# Redesigning a nanobody against a bacterial ferredoxin

Our target was a bacterial ferredoxin, with this sequence: MKEIPPPLPESISVAQQRMVEQLGVRHIRRHVLLCCDQTKPKCCDKQRSLIAWEYLKNRLEDLGLTGQGGVYRTKANCLRVCLGGPIAVVYPEGAWYAACDPPVLERIIQQHLIGGRVVSEHLIHLHPLPDQTAGRQGA

The starting nanobody, numbered sequentially rather than by an antibody scheme, was: EVKLVESGGGLVQPGGSLRLSCAASGSLSDFLFLGWYRQTPGKQRDLVADISKKGNTHYGDSVKGRFTISRDNTKNTVYLQMNSLKPEDTAVYYCYGVQPLLLLYWGQGTQVTVSS

Co-folded model of the target and the binder:
């Protein structure tokens, strides 16, 4: 280790733990990241990406899927796949999706985020992260 | 055990109406939302409509304006009122519901046939 940053105040650390609990981080089953609000709108124009983001955010909230529901969402400035956007990725399946306008997002929500089945339409690539809960104990 | 049971399917002429019911074995408040899918042979299941615990509704584009989803918490039942039916609405209609932690429950399906 090169340098250890100063510790956070205890009051901030406690507040962070309350936020983790309130956001339902410990209950996440699937996590969708959407490329939107881009500084450089290469994958698609910024307005189109913001329309997609607002749809995703509001739809998940309306369905009660965020928080304790098991779906987490993150706005990403860029996912590096800068063509055919809006681009989304869903974990843990590692499914990368193109052209994620509201109709495509609805299918991803229903079939993948809820149902656990990857949507083959608009799928760019599928690469699950290695299983980190099986046999990786201190080795 | 959570169980969803559909009823109200059948044969109807074009332009006609049907009302589907989905009765839950427990309280509807146990679900984040409930809804309807339909499937025609050789095609993927299509979202028809869903309704959240708060009463927010959403419809598939092909049924918007013709179908209405509603819920009756006292009867633990979700309804799908289908008006102005077309031959392309012919499908097996499935009720489904989602509980926290993405616990997904399906009914067995009910056939709707629209033909002259």
């Amino acid at each position: 280790m090169k340098e250890i940053p100063p510790p956070l105040p205890e009051s901030i650390s406690v507040a962070q733990q309350r936020m983790v609990e309130q956001l339902g981080v410990r209950h996440i089953r699937r996590h969708v990241l959407l490329c939107c609000d881009q500084t450089k709108p290469k994958c698609c124009d910024k307005q189109r990406s913001l329309i997609a983001w607002e749809y995703l955010k509001n739809r998940l909230e309306d369905l009660g899927l965020t928080g304790q529901g098991g779906v987490y969402r993150t706005k990403a400035n860029c996912l590096r796949v800068c063509l055919g956007g809006p681009i989304a990725v869903v974990y843990p399946e590692g499914a990368w999706y193109a052209a994620c306008d509201p109709p495509v997002l609805e299918r991803i929500i229903q079939q993948h985020l809820i149902g656990g089945r990857v949507v083959s339409e608009h799928l760019i690539h599928l690469h699950p992260l290695p299983d980190q809960t099986a046999g990786r104990q201190g080795a | 055990e959570v169980k969803l049971v559909e009823s109200g399917g059948g044969l109807v002429q074009p332009g006609g109406s049907l009302r589907l019911s989905c009765a839950a074995s427990g309280s509807l408040s146990d679900f984040l939302f409930l809804g309807w899918y339909r499937q025609t042979p050789g095609k993927q299941r299509d979202l028809v409509a869903d309704i959240s615990k708060k009463g927010n509704t959403h419809y598939g584009d092909s049924v918007k304006g013709r179908f209405t989803i509603s819920r009756d918490n006292t009867k633990n039942t979700v309804y799908l009122q289908m008006n102005s039916l077309k031959p392309e609405d012919t499908a097996v209609y499935y009720c489904y519901g989602v509980q926290p932690l993405l616990l997904l429950y399906w009914g067995q399906g009910t056939q709707v046939t629209v033909s002259s």

All structures and changes in binding here were computed, and none was checked by experiment.

## Round 1: F33G

We began with F33G in the binder's CDR1, and the predicted effect was highly unfavorable for binding. F33 had rested against a hydrophobic patch formed by the target's L63, L65 and I114, whereas the glycine variant could not be placed reliably. Removing the side chain presumably left that patch uncovered. The starting design remained our baseline, the best design so far.

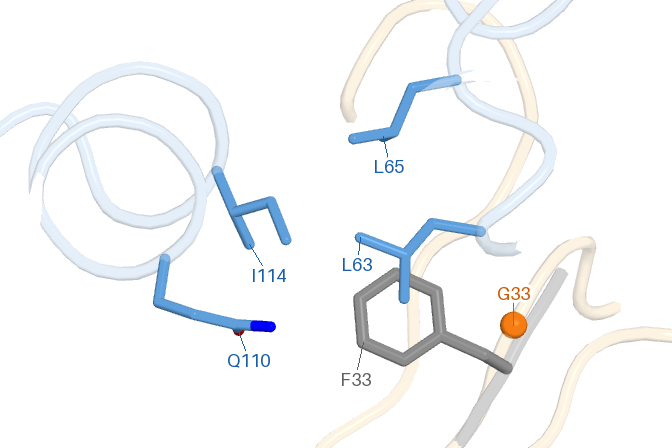
F33G beside target L63, L65, Q110 and I114, with the old side chain gray, the new one orange and target residues blue. Dashes in these pictures mark polar contacts in a single prediction; some don't hold up in repeat predictions, and the text doesn't count them.

## Round 2: L102V

With L102V in CDR3, the modelled interaction kept roughly the baseline's strength. Leucine had touched the target's R29, G70 and V71; valine touched G70 and I114, and preserved the backbone hydrogen bond to target G69. Elsewhere, binder L32 lost contact with target G64. The exchange apparently balanced out, and the replacement was not kept.

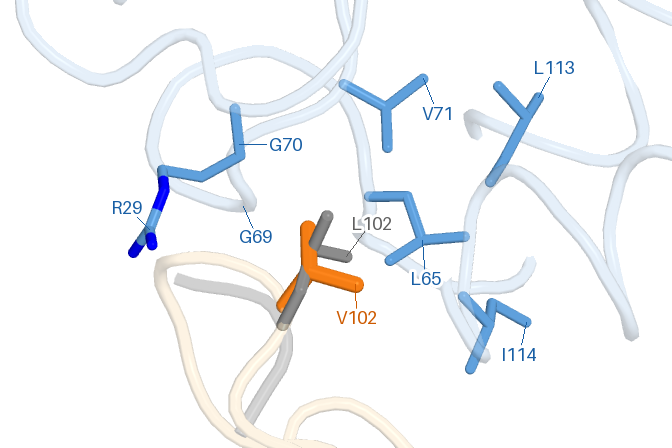
L102V near target R29, G69, G70, V71 and I114.

## Round 3: F33Y, S52N and H58Y

The variant combining F33Y, S52N and H58Y lost much of its predicted affinity. In CDR2, S52 had hydrogen-bonded to the backbone of target D62, and H58 to target Y55 and R59. No trustworthy structure emerged to show what replaced those bonds. The new hydroxyl at binder position 33 may have suited the hydrophobic patch poorly, but we could not separate the three replacements. All were dropped.

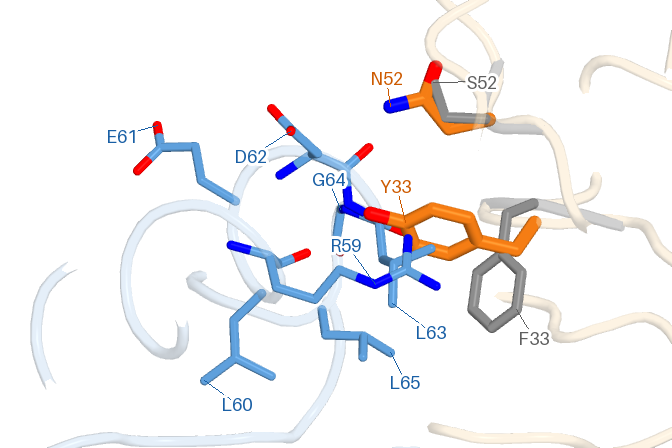
F33Y and S52N laid onto the baseline's pose, near target R59, D62, L63 and L65.

## Round 4: D50W and H58K

Next came D50W and H58K, both in CDR2, which seemed to hurt predicted binding badly. Binder D50 had formed a salt bridge with target R59 and a hydrogen bond with target Q110, and binder H58 had also leaned on R59. The variant's position was uncertain. Plausibly, tryptophan crowded the site while lysine brought a positive charge toward the arginine. The baseline stood.

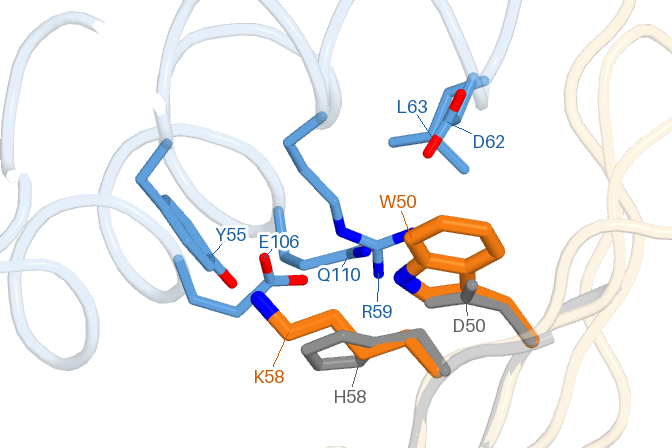
D50W and H58K overlaid on the baseline's pose, with target Y55, R59, E106 and Q110.

## Round 5: L32F, S52F and L101R

For L32F, S52F and L101R, the prediction was binding much weaker than the baseline's. L32 in CDR1 had touched target G64, while L101 in CDR3 had touched target H27 and bonded to the backbone of target G69. Without a dependable model, we had only chemistry to go on: phenylalanine could not reproduce serine's hydrogen bond to target D62, and arginine might have been repelled by target R29. None was retained.

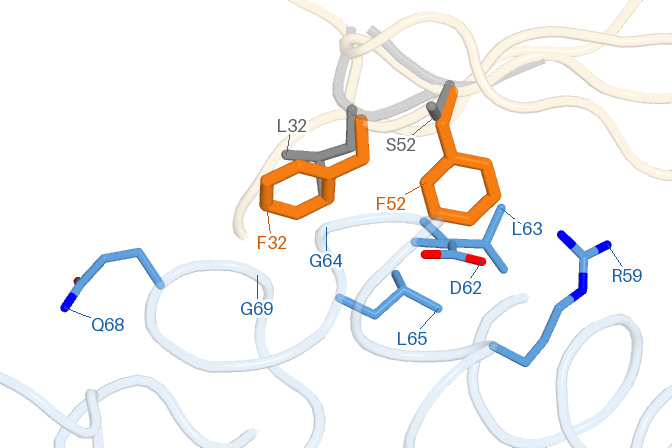
L32F and S52F placed on the baseline's pose, near target D62, L63, G64 and G69.

## Round 6: F33I

The F33I variant was predicted to bind the target about as well as the baseline. Isoleucine held on to target L63 and L65 but no longer reached I114. Around it, binder S52 gained contact with target L63 and binder L101 a backbone hydrogen bond to target Q68, while contacts with target G64 and E106 were lost. An aromatic ring therefore looked dispensable here, although the baseline kept F33.

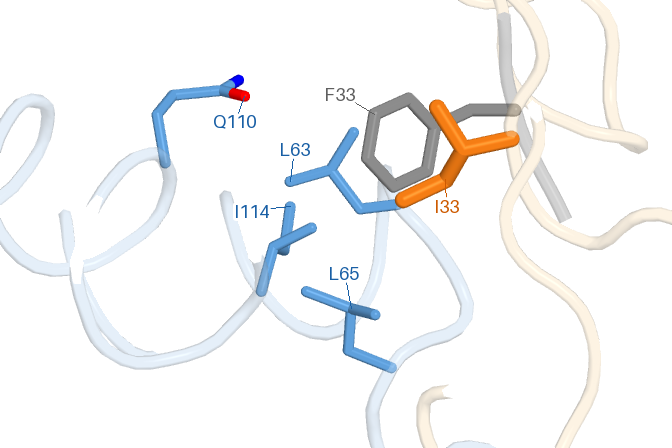
F33I with target L63, L65, Q110 and I114.

## Round 7: N56Y

The computed effect of N56Y, in CDR2, was neutral for binding. Asparagine had both touched and hydrogen-bonded to target D62; tyrosine only touched it. Binder D50 also lost its hydrogen bond to target Q110. The contacts did not explain why these losses cost so little. The baseline was unchanged.

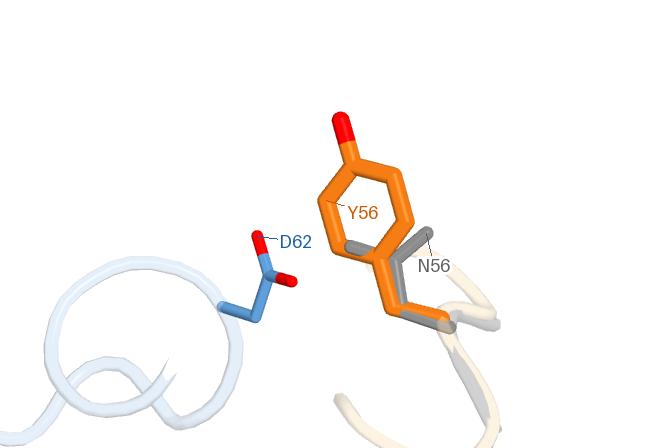
N56Y next to target D62.

## Round 8: N56K and H58Y

With N56K and H58Y, the modelled interaction gained strength over the baseline. Lysine formed a salt bridge with target D62 in place of asparagine's hydrogen bond. Tyrosine lay against target R59 and E106, as histidine had, though without histidine's hydrogen bonds in this model. The new charge pair offered a natural explanation, but neither replacement was tested alone. Both entered the new baseline.

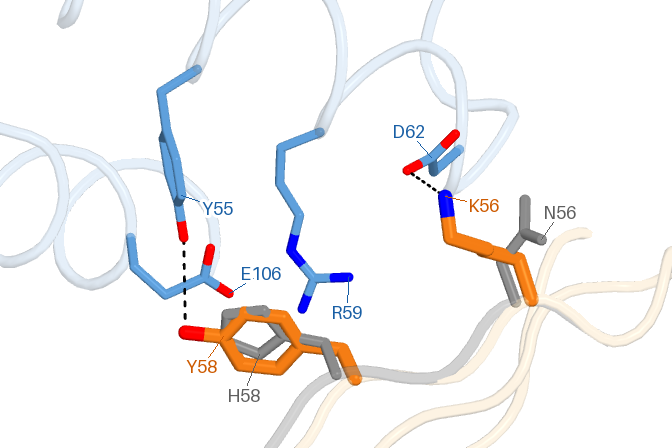
N56K and H58Y with target Y55, R59, D62 and E106.

## Round 9: L32H, F33L and D50I

The variant carrying L32H, F33L and D50I suffered a large loss of predicted affinity. The original residues had met the target's G64, its hydrophobic patch and R59, respectively, and their successors could not be located with confidence. Isoleucine at position 50 would have removed a salt bridge and put a nonpolar group among polar neighbors, though either CDR1 replacement could have contributed. All three were discarded.

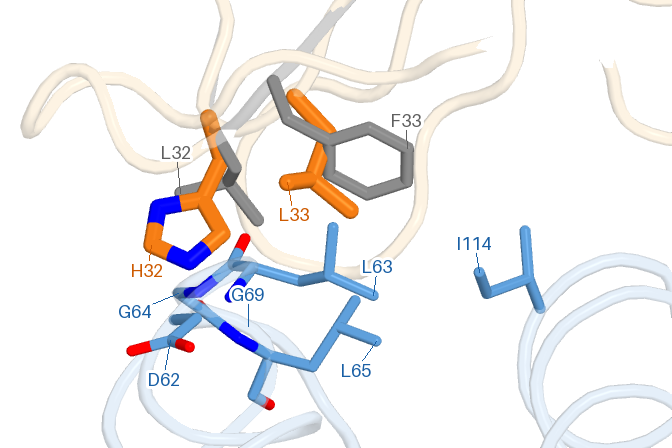
L32H and F33L laid onto the baseline's pose, near target L63, G64, L65 and I114.

## Round 10: L102V

L102V returned, now on the baseline containing K56 and Y58, and seemed to hurt predicted binding. Valine kept the contacts with target R29 and G70 and the backbone bond to G69, but traded target V71 for I114. Recall that a similar trade was neutral in round 2. Leucine's longer reach may have mattered more in this background, though the contacts did not show why. L102 stayed.

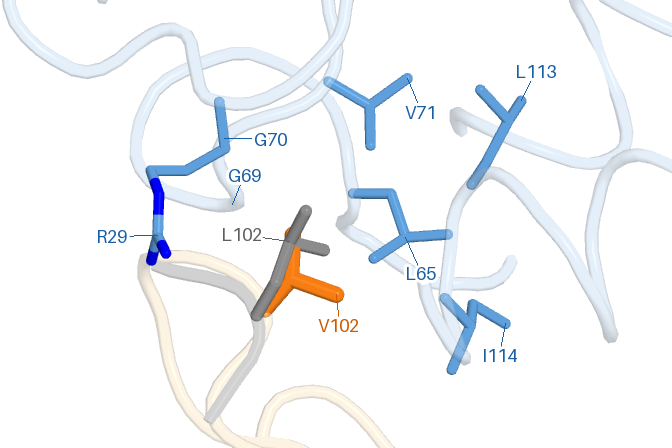
L102V among target R29, G69, G70, V71 and I114.

## Round 11: K56Y and L102G

For K56Y with L102G, computed binding was sharply weakened relative to the baseline. No reliable arrangement of the complex was found. Tyrosine could not keep the salt bridge to target D62, and glycine had no side chain to lay against target R29, G70 and V71. Either loss could have mattered, and neither replacement was kept.

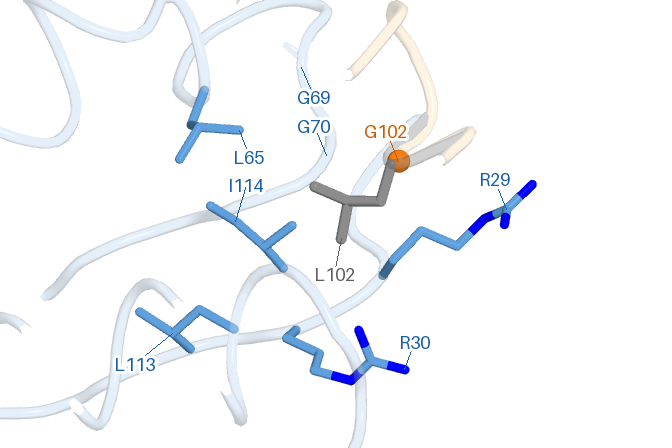
L102G overlaid on the baseline's pose, near target R29, R30, G69 and G70.

## Round 12: D50N, Y58W and P100T

The variant with D50N, Y58W and P100T was predicted to bind the target far worse. Binder D50 and Y58 had sat by target R59 and E106, while P100 in CDR3 had only grazed target Q68 and G69. The new contacts were uncertain. Tryptophan may have been too bulky, or losing proline may have loosened the loop, but no single cause could be assigned. The baseline held.

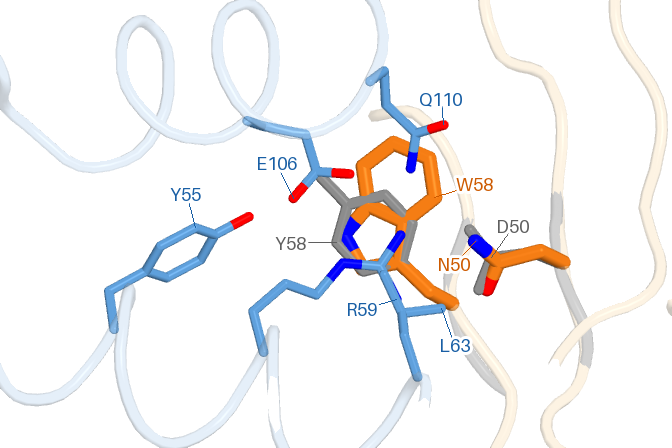
D50N and Y58W placed on the baseline's pose, with target Y55, R59, E106 and Q110.

## Round 13: L104Q

The predicted effect of L104Q, in CDR3, was favorable for binding. Glutamine touched target I114 just as leucine had, and binder V98 regained a contact with I114 seen in the starting design. Perhaps the more polar side chain let the loop settle better, although the contacts gave only a partial explanation. Q104 joined the baseline.

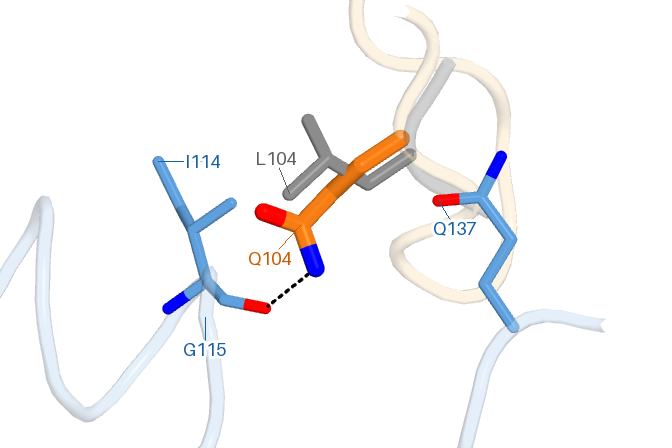
L104Q beside target I114, G115 and Q137.

## Round 14: F33S

With F33S, the modelled interaction lost a great deal of strength against the baseline. Phenylalanine had been touching target L63 and I114; serine reached only L63. Binder L47 also lost target E106, and binder Y58 lost a hydrogen bond to target Y55 present in this baseline. Since isoleucine had given up I114 harmlessly in round 6, the likelier problem was a small, polar residue facing a hydrophobic surface. The replacement was dropped.

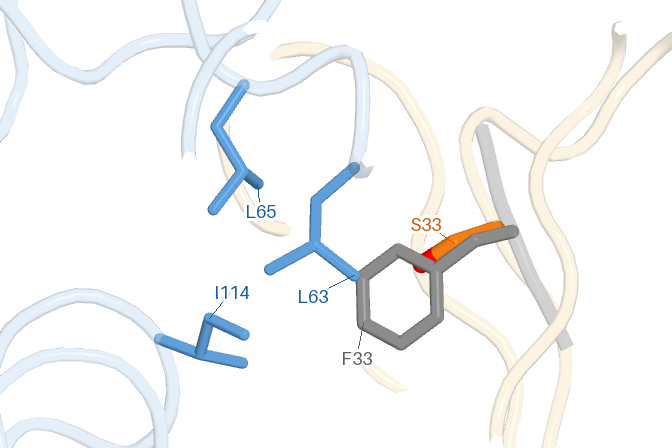
F33S facing target L63, L65 and I114.

## Round 15: F33I, D50N and L101E

The variant combining F33I, D50N and L101E gained greatly in predicted affinity. Binder I33 touched target L63, L65 and I114. Binder N50 gave up the salt bridge to target R59, but hydrogen-bonded to target Q110 and removed a negative charge near target E106. Binder E101 added a salt bridge to target R29, a hydrogen bond to H27, and a backbone bond to Q68 alongside the existing one to G69.

Elsewhere, binder S52 engaged target D62 and L63, framework Q44 moved from target R107 to R117, and framework Y37 lost target Q110. Better charge matching was a plausible reason for the gain, but no replacement could take sole credit. All three were kept.

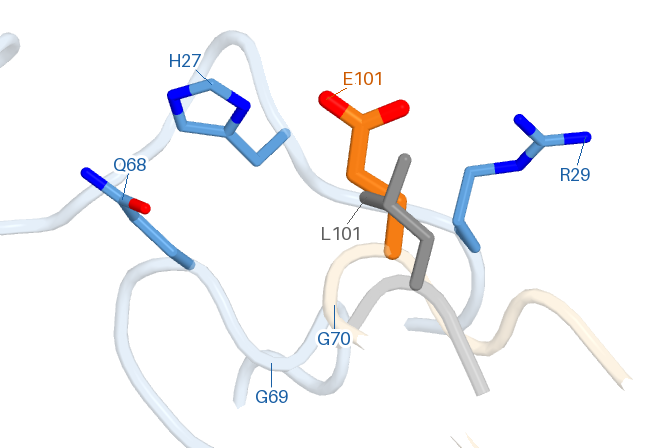
L101E with target H27, R29, Q68, G69 and G70.

## The resulting design and its lessons

The best design came from round 15 and carried F33I, D50N, N56K, H58Y, L101E and L104Q. It was predicted to bind far better than the starting nanobody, with a confidently modelled interface.

Its sequence was: EVKLVESGGGLVQPGGSLRLSCAASGSLSDFLILGWYRQTPGKQRDLVANISKKGKTYYGDSVKGRFTISRDNTKNTVYLQMNSLKPEDTAVYYCYGVQPELLQYWGQGTQVTVSS

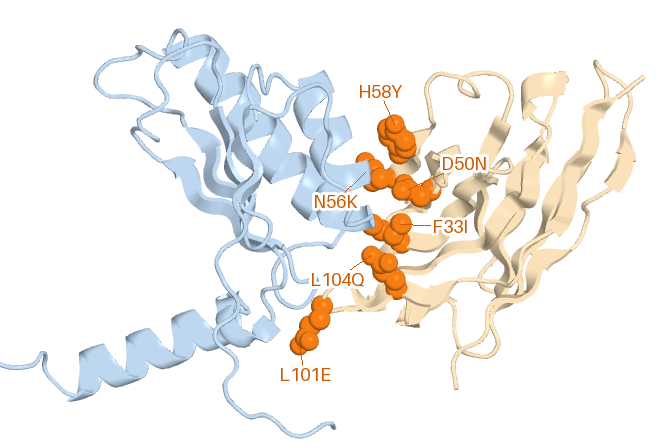
The final complex, with the target pale blue, the binder pale orange and side chains that differ from the start as orange spheres.

So what did this target want? The predictions favored two hydrophobic anchors on the binder: isoleucine or phenylalanine at 33, against target L63, L65 and I114, and leucine at 102, against target R29, G70 and V71. Backbone hydrogen bonds tied binder positions 101 and 102 to the target loop around G69.

Around those anchors, they favored glutamate at 101 facing target H27 and R29, asparagine at 50 facing Q110, tyrosine at 58 beside E106, and lysine at 56 beside D62, although that salt bridge was absent from the final model. These four were supported only in combinations. Glutamine at 104 improved predicted binding on its own, and ended up hydrogen-bonded to the backbone of target I114.

What the predictions most clearly disfavored was glycine or serine at binder position 33. Shortening L102 never helped, and combinations with tryptophan at 50 or 58, isoleucine at 50, larger residues at 52 or arginine at 101 all fared poorly, though the blame within each remained unresolved.